The target is a methyltransferase domain-containing protein from Prochlorococcus.

Target sequence: MERIPEPELMKNKEQVISYDEADFSEGEVNLINQINYYLLRKNISLSEKDLIVDLGCGPGNISEKLAIKWPNTEVVGIDGSKEMIMRAEYKKETSGNKKKLKNLRYICSDIKDIKSTNFFLKKEISLLVSNSLIHHITHLEDFVNTIRCLSSNITVNFHKDLKRPLDEKSALELKLQCSNKYNEILTNDYYASLKASYSYKELKNFILENDLSSLEVFEDGDKYLILYGNV

Starting binder sequence: MEKELRDENGELVFRVKREEDGWINIEYYHKGKNKFNLVIHKGKAYLFKIDPEDGDDVFMIKEEEASLEVIVRLLEEAIESS

Folding the sequences together gives this model.
Amino acid sequence: MERIPEPELMKNKEQVISYDEADFSEGEVNLINQINYYLLRKNISLSEKDLIVDLGCGPGNISEKLAIKWPNTEVVGIDGSKEMIMRAEYKKETSGNKKKLKNLRYICSDIKDIKSTNFFLKKEISLLVSNSLIHHITHLEDFVNTIRCLSSNITVNFHKDLKRPLDEKSALELKLQCSNKYNEILTNDYYASLKASYSYKELKNFILENDLSSLEVFEDGDKYLILYGNV
Amino acid sequence: MEKELRDENGELVFRVKREEDGWINIEYYHKGKNKFNLVIHKGKAYLFKIDPEDGDDVFMIKEEEASLEVIVRLLEEAIESS
């Protein structure tokens, strides 16, 4: 099926509230485990000198899990939505996990506005993560420019997103599975995200066309793609 | 729901937004930049600072019971520190 892009910005206040209230913990834990497994395979240990960035962090669920998983490593969540960032900061400061999140901070910035390697001033980025970001990007060149700007020779990239279904039948089957767990707002948003997602072939070709041969694209089952490696 | 206050030169000073879940955000702007946000939620007032020295870091620096006196004082403190 052909890609149908979503609007670039998620500024719908009802969507923000729905995402904040929903429980996505299973997929989030799985992402953390996949990142950890990859780092272990590469013999990479993260310490106090390292920096993790969660790009497009939204209300901070992944950022918090990263900070708890690597408690001695600084974690920075970045999102262009000020409302998302304030809700992420609110959750961090008012949750029972606050003392486990001392290594976590948030920055409000649109990914298209990140143009300086000194954006984080203090450290090179050791791990650059995104979850469900790529399908919101109409022009993949913007994503590549951002990760190149943020990456050094030590930076591990790990980006996970939905894979576009083969056909409408497959997309509707996934929508139905989603509706069994989530409300109509989230289910419709998920369905739109499936249609906005890139295919394996599209990401693979894009990597080749942009001379990003040190990145790999992995098909994580029928639902997800993972873009990982070095830039 | 959104309302704005601008100074005599048309520069944005405050923007107030209310969300359906009761989250009220009073944004304070100084020289075109959002410096503080005072959030009222579930009977409490939370003051957020946006710190430009380390990028646009966001910190929650105050948490108090919401009252008109607290809201006014926190806004005055935000203005004076900008």

All structures and outcomes here are computed predictions, and none has been tested experimentally.

The first variant changes the binder's Lys17 to Glu and Trp23 to Asp. Lys17 grazes target Lys13, while Trp23 rests against target Arg87 and Tyr90. The predicted effect is strongly negative, and the binder cannot be placed reliably. Losing the broad aromatic contact is a likely cause, though the charge reversal at position 17 may contribute.

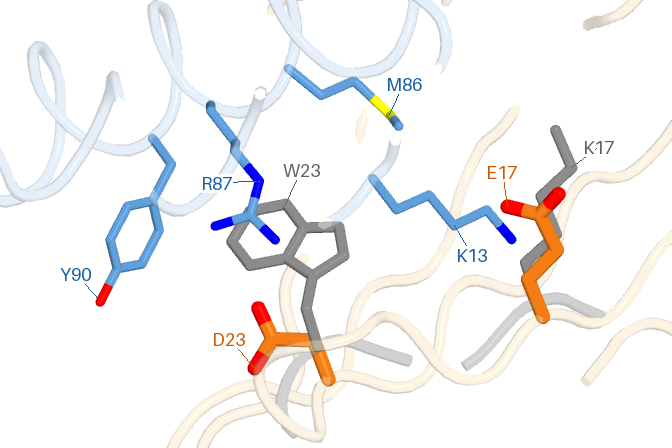
Lys17 to Glu and Trp23 to Asp, with old side chains gray, new ones orange, and target Lys13, Met86, Arg87 and Tyr90 blue. These views use one predicted model apiece and draw its polar contacts as dashes; the text counts only contacts that most of the models share.

Next, Asn25 to Tyr is paired with His41 to Asn. Asn25 brushes target Met86, and His41 lies against target Tyr90. The modelled interaction gets much weaker, with no dependable binding arrangement. Tyrosine may crowd the target helix, or asparagine may cover Tyr90 less well than a ring does.

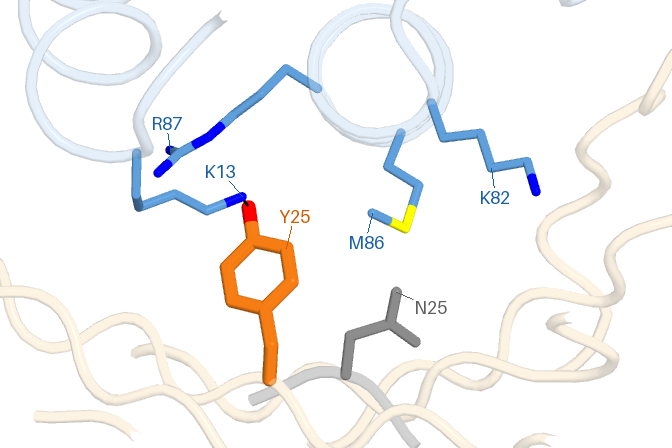
Asn25 to Tyr, with target Lys82, Met86 and Arg87.

Asp56 to Gly and Phe59 to Val alter the binder's sixth strand. Asp56 forms a backbone hydrogen bond with target Cys108, and Phe59 just reaches target Glu89. This pair is predicted to be highly beneficial and is carried forward. Both contacts persist, so they do not explain the gain, although glycine might let the backbones pair with less strain.

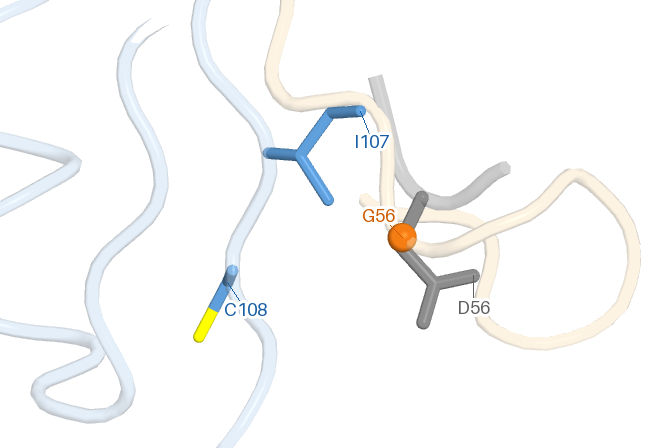
Asp56 to Gly beside target Ile107 and Cys108.

Glu20 to Asp and Val58 to Leu follow. Glu20 sits in a loop near the similarly charged target Glu14, while Val58 contacts target Ile85 and pairs its backbone with target Tyr106. Against the best design so far, the variant is predicted to be very harmful, and its placement is uncertain. Leucine may fit this strand less well than the smaller, beta-branched valine.

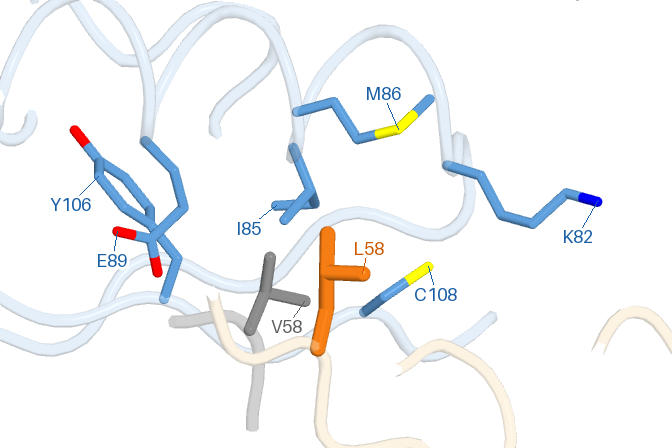
Val58 to Leu among target Ile85, Glu89, Tyr106 and Cys108.

Asp21 to Ile and Glu27 to Tyr replace two acids. Asp21 touches target Ile17 and forms a salt bridge with target Arg87; Glu27 bridges to target Lys82, close to target Glu83. The predicted effect is sharply negative, and no trustworthy complex emerges. The target's basic residues probably need at least one of these acidic partners.

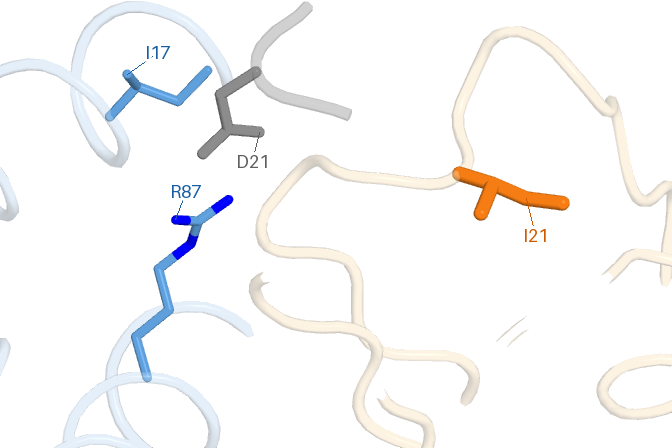
Asp21 to Ile, with target Ile17 and Arg87.

Another variant combines Trp23 to Arg, at the contact with target Arg87 and Tyr90, and Asp57 to Trp, at a salt bridge with target Arg105. It is predicted to be roughly neutral and is not kept. Arg23 leaves Tyr90 and meets the like charge of Arg87, while Trp57 spreads over target Val76, Arg105, Ile107 and Leu121. New packing at one site may offset a loss at the other.

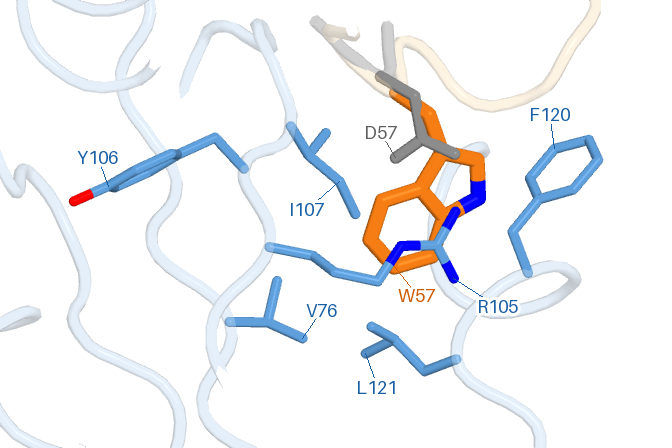
Asp57 to Trp, with target Val76, Arg105, Ile107 and Leu121.

Glu27 to Leu and Asn37 to Asp change neighboring strands, where Glu27 pairs with target Lys82 and Asn37 leans on target Met86. The modelled interaction gets far weaker. The binder adopts a different position, with Asp37 hydrogen bonding to target Tyr37 and Leu27 skimming target Arg41. The Lys82 salt bridge may help hold the original orientation.

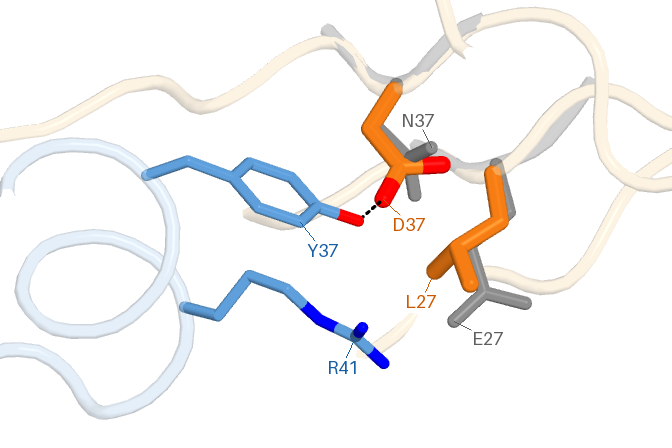
Glu27 to Leu and Asn37 to Asp, with target Tyr37 and Arg41.

Met1 to Gln comes with Phe48 to Leu. Met1 has only a glancing contact with target Lys13, whereas Phe48, on the fifth strand, covers target Met86, Glu89 and Tyr90. The mutations are predicted to be severely deleterious, leaving the binding mode unresolved. Leucine may be too small to span this patch of helix.

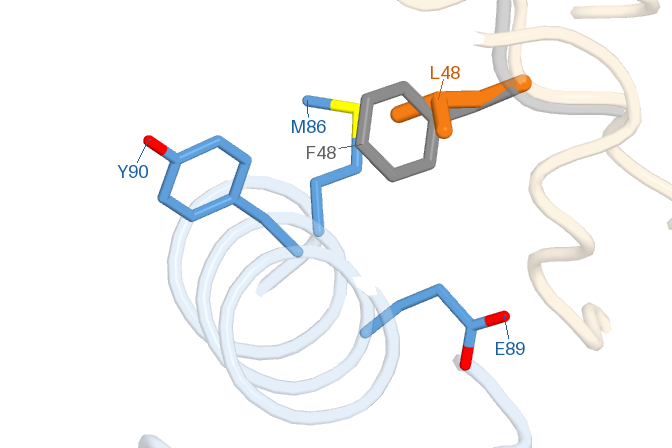
Phe48 to Leu, with target Met86, Glu89 and Tyr90.

The next pair is Val58 to Phe and Glu63 to Thr. Val58 sits against target Ile85, and Glu63 has no lasting target contact. The predicted effect is strongly negative, with no reliable placement. As with leucine, extra bulk at position 58 may disrupt the backbone pairing, though neither substitution is tested alone.

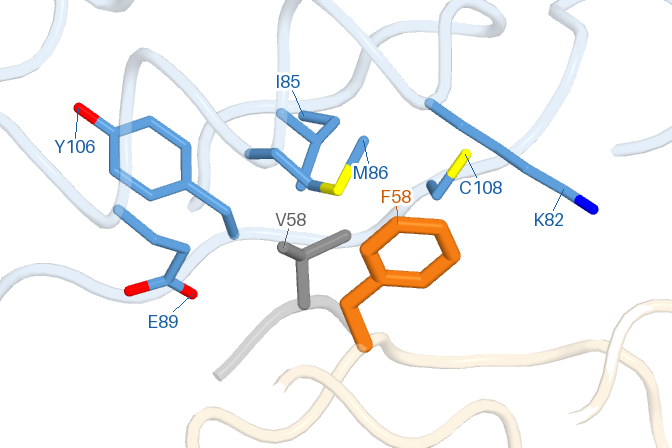
Val58 to Phe among target Ile85, Met86, Tyr106 and Cys108.

Phe48 to Leu returns at the central helix contact, now with Met1 to Phe near target Lys13. The modelled interaction gets weaker. Leu48 keeps target Glu89 but loses Met86 and Tyr90, which pick up contacts from binder Asn25 and Met60. Both Leu48 variants fall behind, suggesting that the ring matters, but the contacts do not explain why this one suffers less.

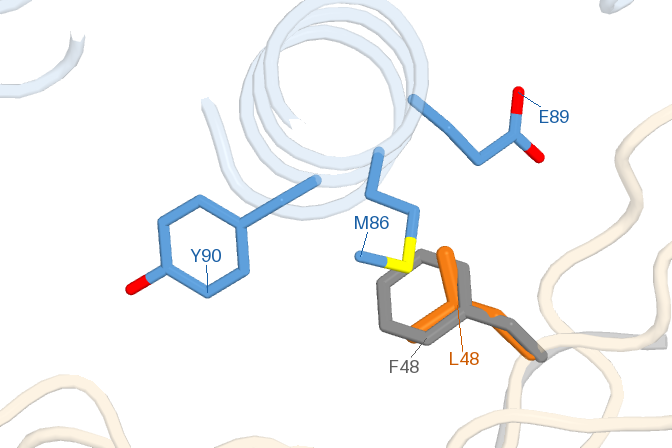
Phe48 to Leu beside target Met86, Glu89 and Tyr90.

Glu19 to Asp and Glu20 to Asp shorten adjacent acids. Glu19 lies against target Lys13 and Ile17, near target Glu83, and Glu20 is close to target Glu14. The variant is predicted to be harmful. Asp20 takes over the Lys13 and Ile17 contacts, while Asp19 bridges to target Arg87 and stays near Glu83. These contacts offer no clear reason for the decline.

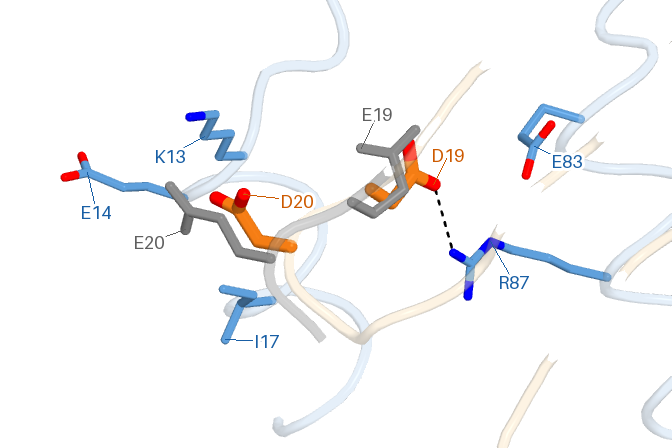
Glu19 to Asp and Glu20 to Asp, with target Lys13, Ile17, Glu83 and Arg87.

Glu20 to Asn removes the charge near target Glu14, and Val59 to Gly removes a side chain that scarcely reaches target Glu89. Together they are predicted to be highly deleterious, and the binder has no well-defined position. Glycine at 59 may loosen a strand that already contains Gly56.

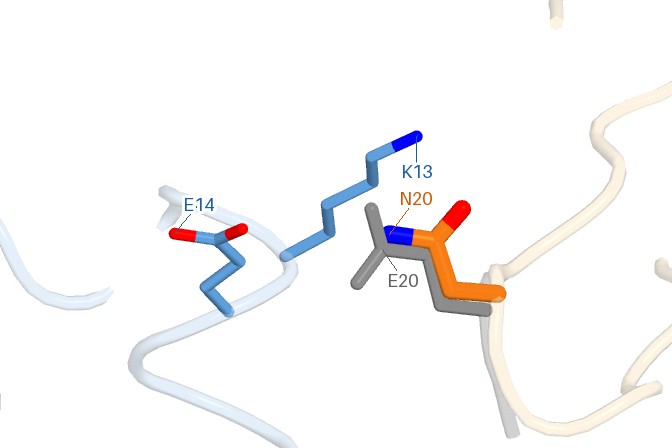
Glu20 to Asn, with target Lys13 and Glu14.

Tyr29 to Phe and Asp54 to Asn lie at the rim, where Tyr29 brushes target Lys82 and the loop residue Asp54 has no steady partner. The modelled interaction gets stronger, making this the best design so far. Phe29 makes no persistent target contact and Asn54 only grazes target Phe120, so direct contacts do not account for the gain.

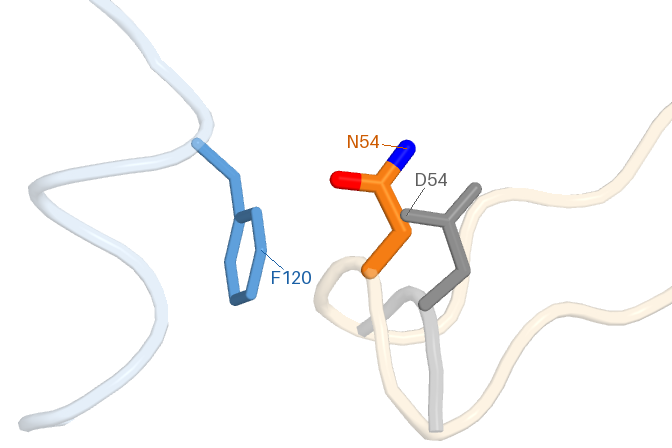
Asp54 to Asn beside target Phe120.

Asp57 to Glu lengthens the partner of target Arg105, and Val59 to Lys adds a charge at the light contact with target Glu89. The pair is predicted to be helpful, and both mutations are kept. Glu57 preserves the salt bridge, while Lys59 only skims Glu89. Better reach or general charge attraction could be responsible.

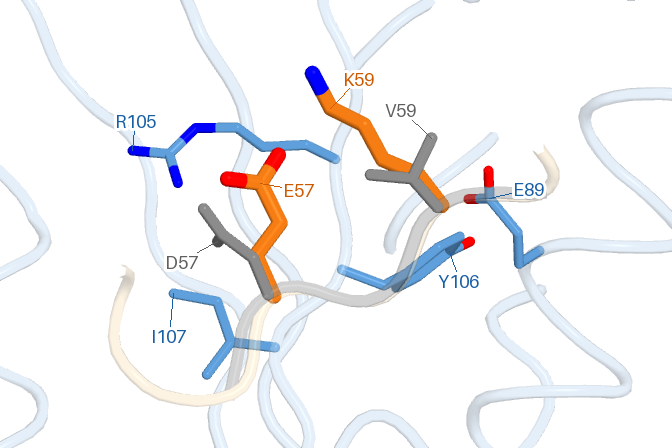
Asp57 to Glu and Val59 to Lys, with target Glu89 and Arg105.

Asn37 to Asp is now combined with Tyr46 to Arg. Asn37 hydrogen bonds to target Lys82 and touches Met86, while Tyr46 rests on target Tyr90 and Thr94. The predicted effect is strongly negative. Asp37 gains a salt bridge to Lys82 and Arg46 a hydrogen bond to Tyr90, but the Thr94 contact goes, and binder Trp23 and His41 both lose Tyr90. The new polar bonds apparently cannot replace this packing.

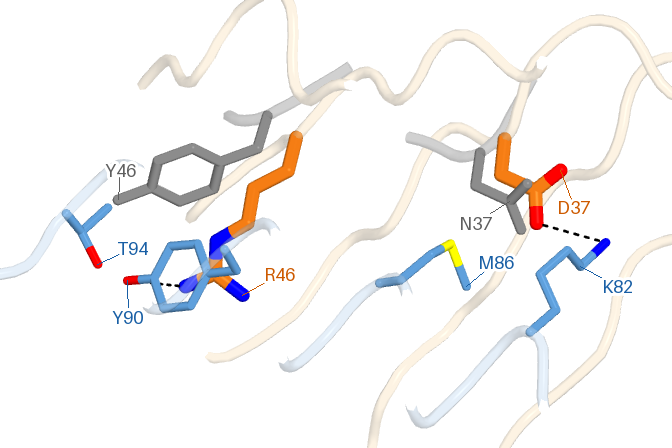
Asn37 to Asp and Tyr46 to Arg, with target Lys82, Met86, Tyr90 and Thr94.

Met60 to Ile accompanies Ile61 to Val. Met60 touches target Glu93 and bonds through its backbone to target Glu89; Ile61 has no regular target contact. The variant is predicted to be harmless but no better, and is set aside. Ile60 lies against both glutamates, and binder Val58 gains a contact with target Cys108, perhaps balancing the lost hydrogen bond.

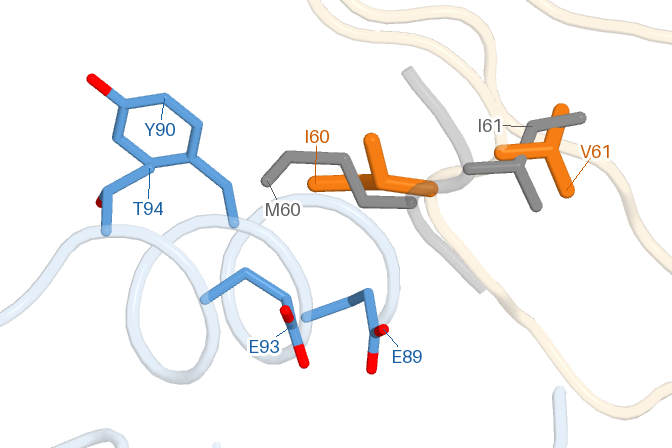
Met60 to Ile and Ile61 to Val, with target Glu89 and Glu93.

Phe48 to Lys puts a charge where the ring covers target Met86, Glu89 and Tyr90, and Lys59 to Arg alters the slight contact with Glu89. The modelled interaction gets much weaker, with no credible arrangement of the complex. The likelier cause is Lys48, which gives up aromatic packing and may bury a charge.

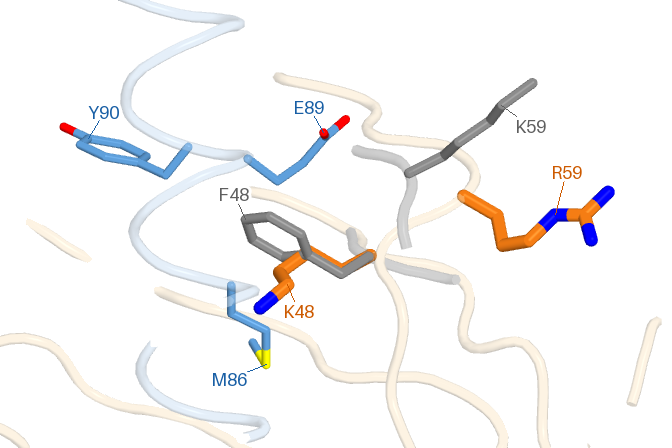
Phe48 to Lys and Lys59 to Arg, with target Met86, Glu89 and Tyr90.

The best design overall carries Tyr29 to Phe, Asp54 to Asn, Asp56 to Gly, Asp57 to Glu and Phe59 to Lys, the last by way of valine. Its interface is modelled with confidence, and its predicted interaction is far stronger than that of the starting binder.

Final binder sequence: MEKELRDENGELVFRVKREEDGWINIEYFHKGKNKFNLVIHKGKAYLFKIDPENGGEVKMIKEEEASLEVIVRLLEEAIESS

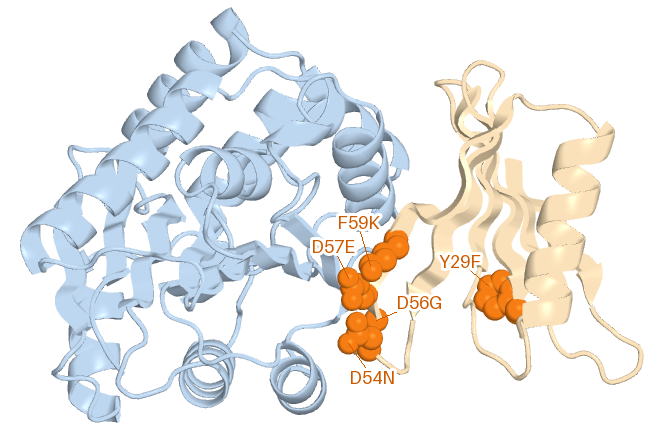
The final complex, with the target pale blue, the binder pale orange and side chains that differ from the start as orange spheres.

The predictions favor a binder that covers the target helix around Met86 and Tyr90 with rings: Trp23, His41, Tyr46 and Phe48. Around these, they favor acids at binder positions 21 and 27 to meet target Arg87 and Lys82, and a neutral Asn37. They also favor a sixth strand whose Gly56 and compact Val58 pair with the backbone of target Cys108 and Tyr106, with Glu57 reaching target Arg105. Position 60 accepts either methionine or isoleucine.

Because the mutations come in pairs, these individual preferences are inferences. They argue against smaller or charged replacements for the rings, loss of the acids at 21 and 27, aspartate at 37, extra bulk at 58 and glycine at 59. The predicted gains come from adjusting the rim and the pairing strand while keeping the aromatic contacts intact.